# Fitting a minibinder to a DUF4468 domain-containing protein

How does a small protein grip a surface where aromatic rings, leucines and charged groups sit side by side? Nonpolar side chains favor shelter from water, while polar ones need a partner to replace the water they give up. That is the problem posed by this site, a stretch of strands and loops on a DUF4468 domain-containing protein from Bacteroidota.

The target sequence: MKTLITLLYFSLLLPVATAAQSKQKAEKDFVNQLNSILKNSSEHDHWLQTGTMTIDSAFAINKAGILSLTVRHTDDDSSFVRARMEAPINKIQRIAYDLYLILEYKTDEVTVFKSATNSNELIEDHKTNYLHIGAPWPEDMKHQEKLQKLLDKLLVFYKN

The starting binder, an 86-residue miniprotein: MDIIERLAAHVKEAAEEKYPDAFIELFKRRGVLRIKLVFRENPGDEPRVTTAFVYADGDNLVFIVTPESAEVLGELLGIPITVVER

In silico complex, binder last:
Amino acid sequence: MKTLITLLYFSLLLPVATAAQSKQKAEKDFVNQLNSILKNSSEHDHWLQTGTMTIDSAFAINKAGILSLTVRHTDDDSSFVRARMEAPINKIQRIAYDLYLILEYKTDEVTVFKSATNSNELIEDHKTNYLHIGAPWPEDMKHQEKLQKLLDKLLVFYKN
Amino acid sequence: MDIIERLAAHVKEAAEEKYPDAFIELFKRRGVLRIKLVFRENPGDEPRVTTAFVYADGDNLVFIVTPESAEVLGELLGIPITVVER
Repeated sequence: MKTLITLLYFSLLLPVATAAQSKQKAEKDFVNQLNSILKNSSEHDHWLQTGTMTIDSAFAINKAGILSLTVRHTDDDSSFVRARMEAPINKIQRIAYDLYLILEYKTDEVTVFKSATNSNELIEDHKTNYLHIGAPWPEDMKHQEKLQKLLDKLLVFYKN
Repeated sequence: MDIIERLAAHVKEAAEEKYPDAFIELFKRRGVLRIKLVFRENPGDEPRVTTAFVYADGDNLVFIVTPESAEVLGELLGIPITVVER
């Protein structure tokens, strides 16, 4: 009797473990692509806006499913401001483009924190429905399509 | 007030009049104006994002903008926007 109960429990656990591993891979692939775009945009200022964006904290998803990053914008005189964005991964509606690659939401799910000039302290500034992925980016359908495919794979695991 | 600052004031006034609940961000740095407008045409519509970078070249304003955003800004400002390819 105990052996049959143990086998039943073990067989019920296998699909859950496989799904968790698949979700972890989908999240890793999506975050890795986001961070690739973030890094590339920080190294190539494609428009006339001057100054430097650097990465204080790369894109990551926490255990609660919150996607976040923190960037630093440094001017030529070495003054800087910091910006942090936090948003739920499961509510991303699509990957969009408007001079930036964008994580677009239906509602104001993105919390934006900003610092004062030359301060490290981040204070909530506003909420919005979009998250810019790094600095301005020339339109490139391949990057947008790849990121959209990775998002679609990830969102399968967040269906209700 | 220079031409970029006048443009920024005009965009802000026009956007506030047409889209009173919109998010508007205007940021000028080294003679370049970034325009960011998030608005809804009608209640219940999905938000639309309109972004442009604008600078002066002599007596002309040069917009770096997508065709969709150029249509929104041109209608908002009541002027034709001349788009220069990158």

The structures and binding effects here, however plausible, are computed and have not been measured. Each candidate makes one or two mutations in the binder and is compared with the parent sequence, the best design up to that point.

## The binder's first hairpin and third strand

What does V32I do on the binder's second strand? By the model, the chance of binding is about unchanged. Valine only grazes target L48, whereas isoleucine rests against it, and binder F53 picks up target T50. The extra packing brings no clear benefit, so valine stays.

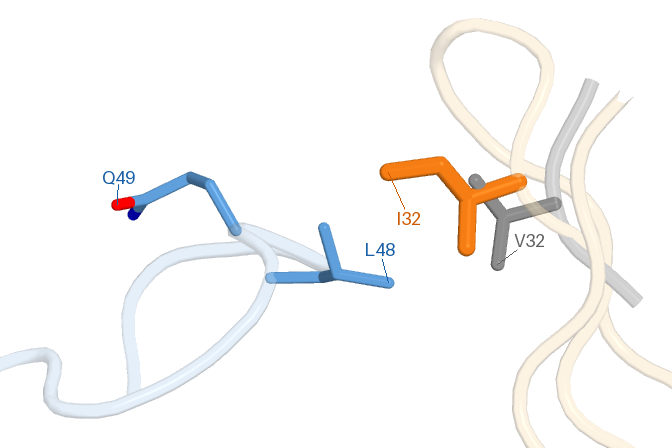
V32I near target L48 and Q49, with the old side chain in gray, the new one in orange and target residues in blue. These views use one predicted model apiece and draw its polar contacts as dashes; a bond that most other predictions lack is treated as absent in the text.

How about R30E, in the loop just before that strand? The candidate is far less likely to bind, by the model. Arginine forms a salt bridge with target D76, and with glutamate the binder has no reliable placement. Losing that charge pair is a plausible cause.

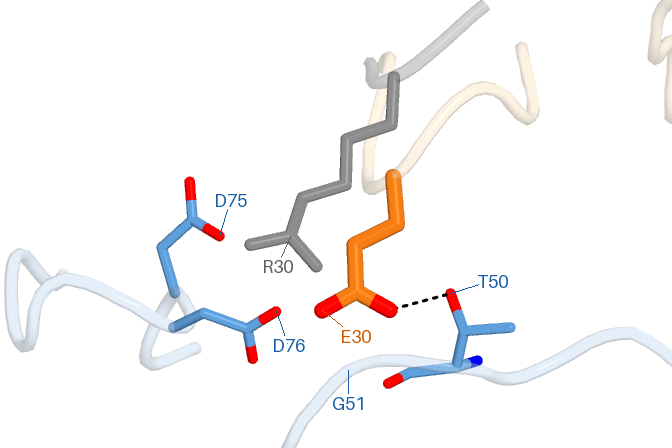
R30E beside target D75 and D76.

What happens with F53W on the third strand? The model rates binding as less likely. Phenylalanine lies against target Q49, L99, Y100 and P136. The tryptophan version cannot be positioned with confidence, perhaps because its double ring is too bulky for that space.

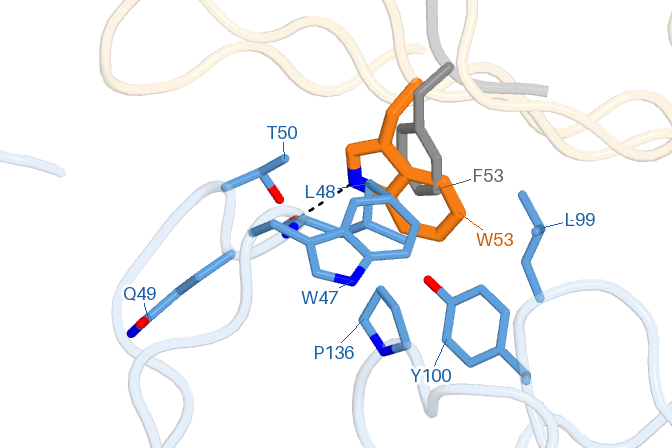
F53W among target Q49, L99, Y100 and P136.

And T50F/Y55M, on the same strand? Predicted binding becomes less likely. Binder T50 only brushes target D98, and Y55 has no consistent partner, yet the candidate has no dependable docked arrangement. Those sparse contacts explain little, and neither mutation can be singled out.

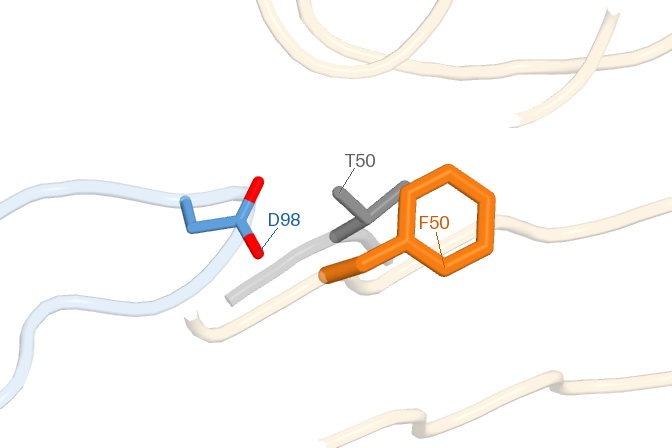
The binder's T50F mutation near target D98.

What does R30M do? This candidate is far less likely to bind in the model, and its placement is uncertain. Methionine is long and flexible but cannot pair with target D76. Since neutral and negative replacements both fare badly, the missing positive charge probably matters more than any repulsion.

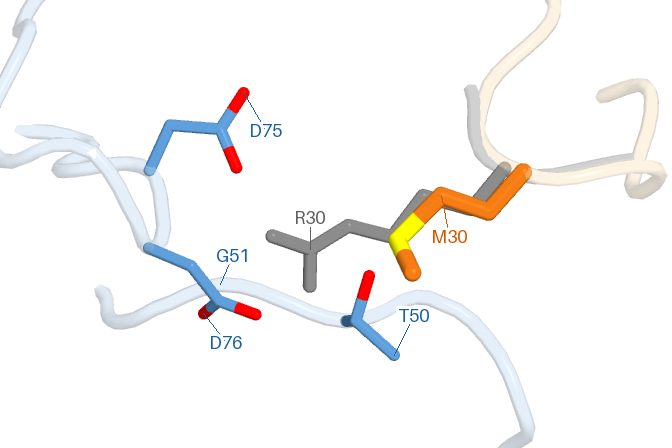
R30M, overlaid on the parent's pose, near target D75 and D76.

What follows from F27W on the first strand? The modelled likelihood of binding hardly moves. Phenylalanine makes no lasting target contact, while tryptophan reaches target T50. That added touch seems to count for little, and the starting design remains the parent sequence.

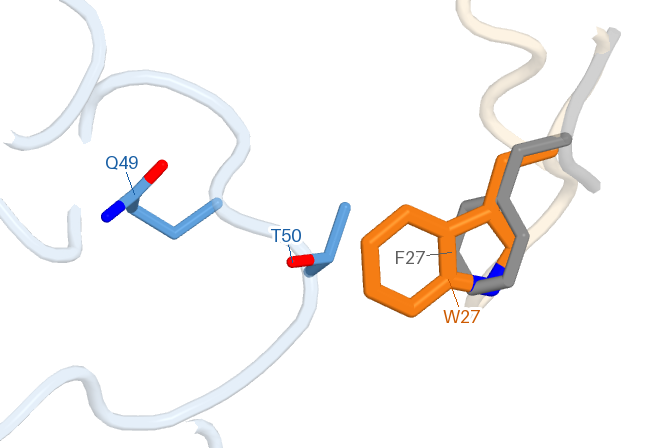
F27W near target Q49 and T50.

## Across from target H126 and N129

How does F23R/E46Q fare? It is more likely to bind, by the model, and becomes the parent sequence. On the first strand, arginine retains phenylalanine's packing against target H126 and adds a hydrogen bond to target T128.

In a binder loop, E46 only skims target Q93 and K106. Glutamine, whose amide can both donate and accept, hydrogen-bonds to target Q93 and the backbone of Y105 while lying against K106. Either mutation, or both, could account for the gain.

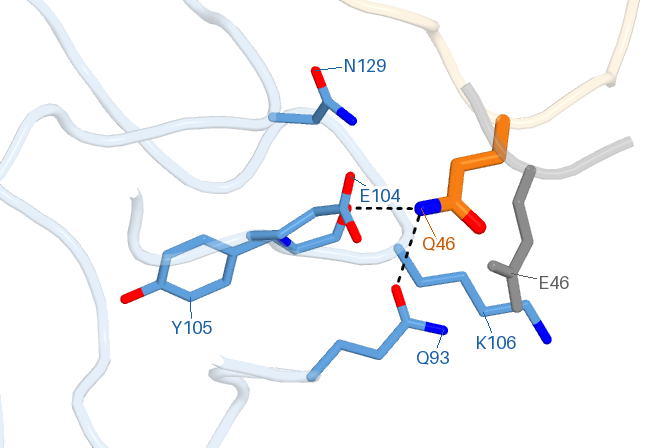
E46Q among target Q93, E104, Y105 and K106.

What about V38Y/R40D, at the end of the second strand? Binding is far less likely, according to the model. Tyrosine meets target Y130 as valine did, but aspartate gives up R40's salt bridge to target D108. Binder R23 and Q46 also lose hydrogen bonds, and binder K36 slips off target Y130. The charge reversal is a natural suspect, though tyrosine's bulk may contribute.

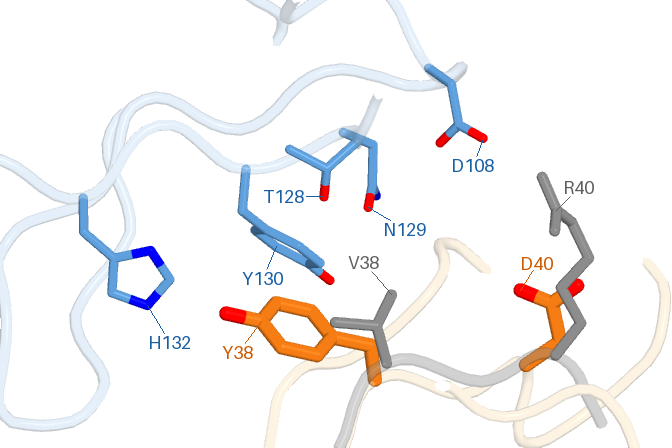
V38Y/R40D facing target D108, T128 and Y130.

What comes of E25K/K36P? The model finds this candidate far less likely to bind and cannot settle on a complex. In the parent sequence, E25 lies loosely near target K114 and H126, while K36 leans on target Y130 and hydrogen-bonds to H132. A new lysine could repel target K114, and proline could disrupt the binder's second strand, but the two effects cannot be separated.

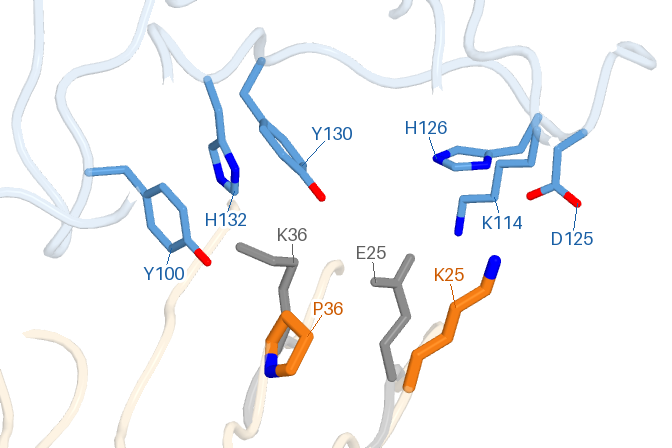
E25K/K36P, overlaid on the parent's pose, near target K114, H126, Y130 and H132.

What does P47G do in the loop before the third strand? It makes binding more likely, by the model, and is carried forward. Proline sits against target N129 and forms a backbone hydrogen bond with it. Glycine's backbone bonds to both target N129 and Y130, plausibly helped by its flexibility and the NH group that proline lacks.

Binder R23 shifts too, trading its bond to target T128 for a hydrogen bond to H126 and a salt bridge to D125, though it now lies close to the like-charged target K114.

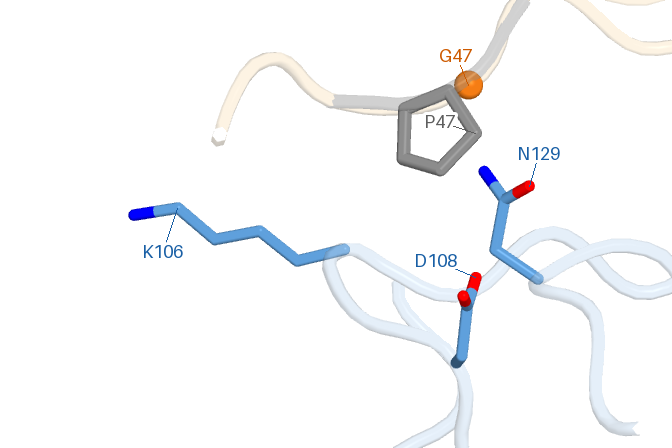
P47G beside target K106, D108 and N129.

## The polar rim and the patch around target L99

How does the binder respond to R29V/R34S? It is less likely to bind, by the model. R29, on the first strand, contacts target T50 and pairs with D75 and D76, while R34, on the second, hydrogen-bonds to target Y100. Valine and serine scarcely reach the target, and binder R23 loses its hydrogen bond to target H126. Lost reach and charge probably matter, though each mutation's share is unknown.

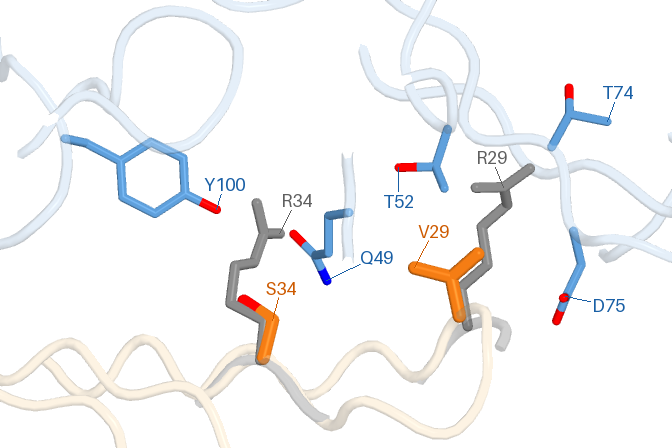
R29V/R34S near target Q49, D75 and Y100, with the old binder overlaid on the new pose.

What does F53I change? The candidate is about as likely to bind as the parent sequence, by the model, and phenylalanine stays. The ring covers target L99, Y100 and P136, whereas isoleucine contacts target W47 and L99. Together with F53W, this suggests that the position needs no aromatic ring but has a size limit.

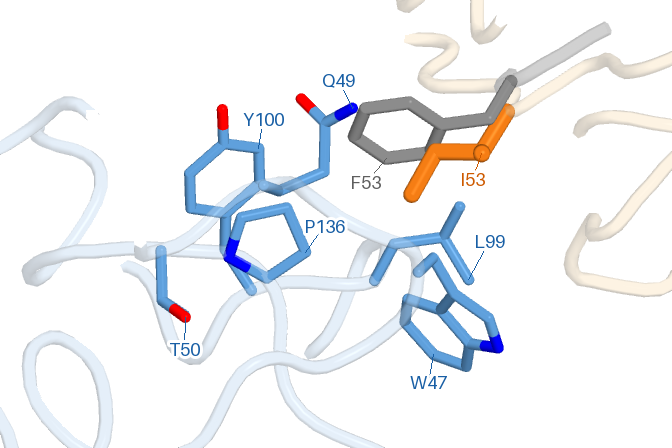
F53I among target W47, L99, Y100 and P136.

And R23K? The predicted chance of binding falls. Arginine pairs with target D125 and both packs against and hydrogen-bonds to H126, while lysine makes only glancing contact with target D108, H126 and K127. The charge is the same, so arginine's reach and flat guanidinium group probably make the difference.

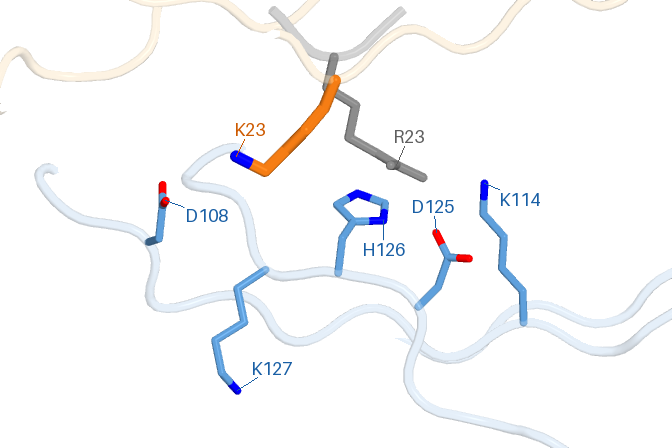
R23K near target D125, H126 and K127.

What is the effect of V65I, in the loop after the fourth strand? The model sees essentially no change in the likelihood of binding. Both side chains just brush target L99, so the extra carbon finds little to do, and valine is retained.

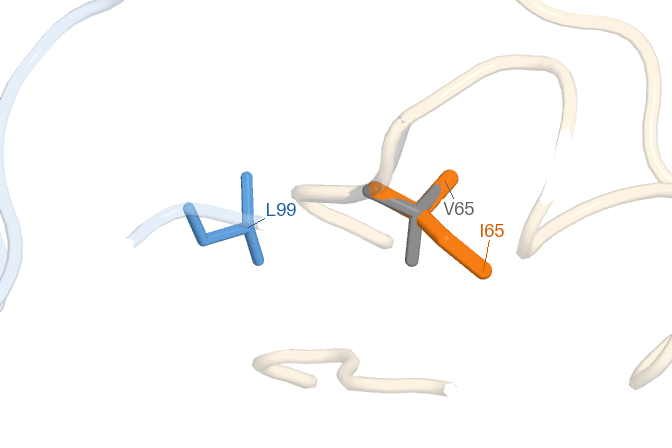
V65I beside target L99.

## Around target T128, Y130 and H132

What does V38E bring to the second strand? This candidate is more likely to bind, by the model, and takes over as the parent sequence. Valine rests on target Y130, whereas glutamate hydrogen-bonds to target T128. A flexible acceptor appears to suit that hydroxyl. The earlier tyrosine only repeated valine's packing, although R40D clouds the comparison.

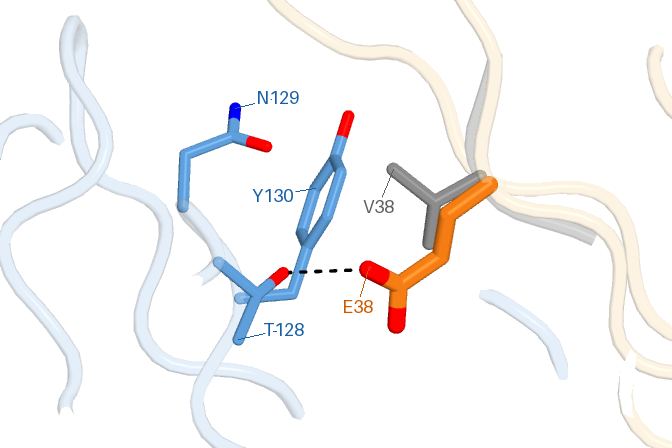
V38E near target T128, N129 and Y130.

How does K36I compare, on the same strand? Binding is predicted to be about equally likely, so lysine remains. Both residues lie against target H132, though binder T66 loses contact with target Y97. Lysine's charge seems dispensable here, with its carbon chain supplying the packing.

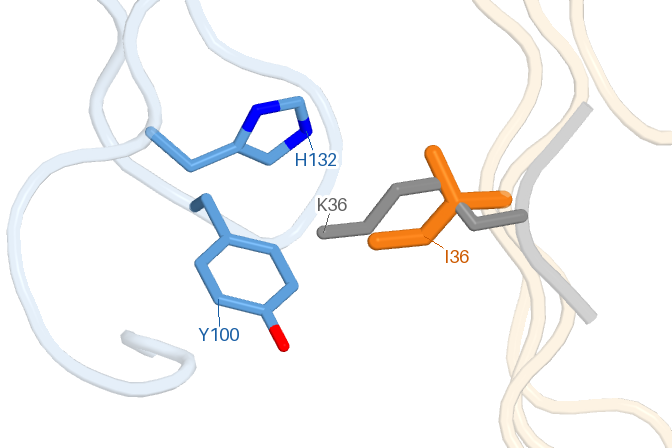
K36I near target Y100 and H132.

What about V32I/V49L? By the model, the odds of binding stay roughly level, and the pair is not kept. This time isoleucine only grazes target L48 and Q49, where valine was packed against L48. On the third strand, leucine preserves V49's contacts with target D98 and Y130 and adds a backbone hydrogen bond to Y130, without a net gain.

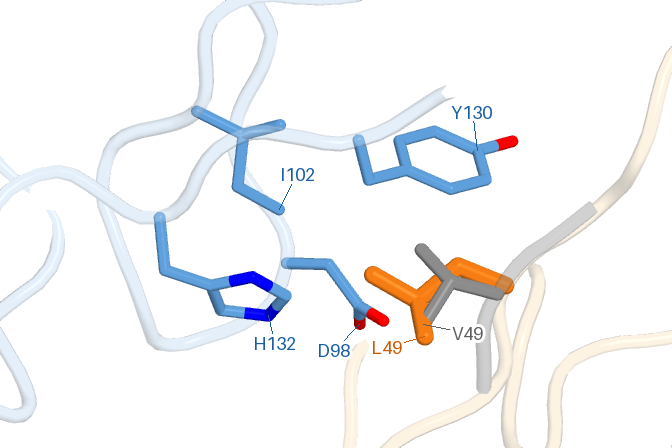
V49L among target D98, I102, Y130 and H132.

What does R48H do at the start of the third strand? The model judges the candidate less likely to bind, and arginine stays. Both side chains make only faint contact with target Y130, so the contacts leave the drop unexplained.

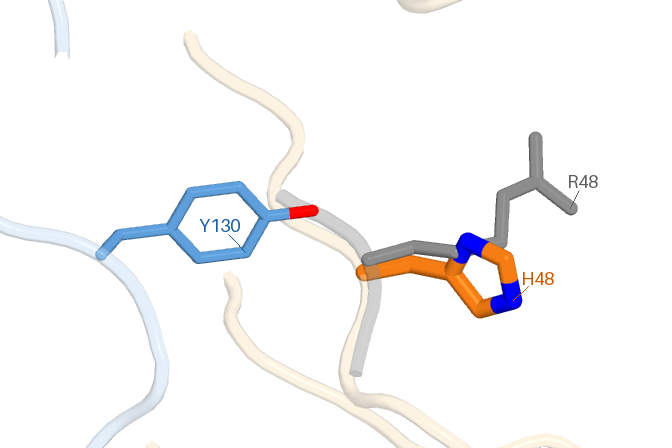
R48H beside target Y130.

## The whole interface

The best design carries F23R/V38E/E46Q/P47G. It has a confidently predicted interface and, by the model, is far more likely to bind than the starting design.

Its sequence: MDIIERLAAHVKEAAEEKYPDARIELFKRRGVLRIKLEFRENPGDQGRVTTAFVYADGDNLVFIVTPESAEVLGELLGIPITVVER

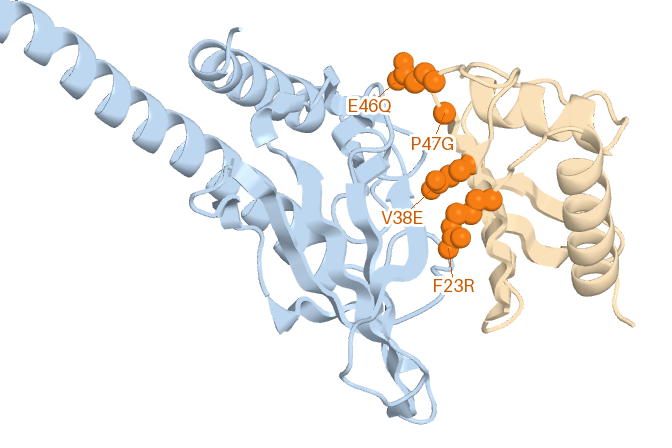
The final complex, with the target in pale blue, the binder in pale orange and the mutated side chains as orange spheres.

The predictions favor a moderately sized nonpolar center. Binder F53 meets target W47, L99 and P136, with isoleucine serving about as well, and binder V49 and I64 cover target Y130 and W47 respectively. Binder T51 and S69 hydrogen-bond to target D98, though neither was varied.

Around that center, the model prefers well-matched polar groups. The clearest cases on the binder are arginine at 30 for target D76, arginine over lysine at 23 for target D125 and H126, glutamate at 38 for target T128, and glycine at 47 for backbone bonds to target N129 and Y130. Binder Q46, E25, R29, R34 and R40 look worth keeping, though they were changed only in pairs.

The predictions argue against removing the positive charges that face target aspartates, putting tryptophan at binder position 53 or histidine at 48, and probably placing proline in the second strand. Extra nonpolar bulk at binder positions 27, 32, 49 and 65 offers no clear predicted advantage.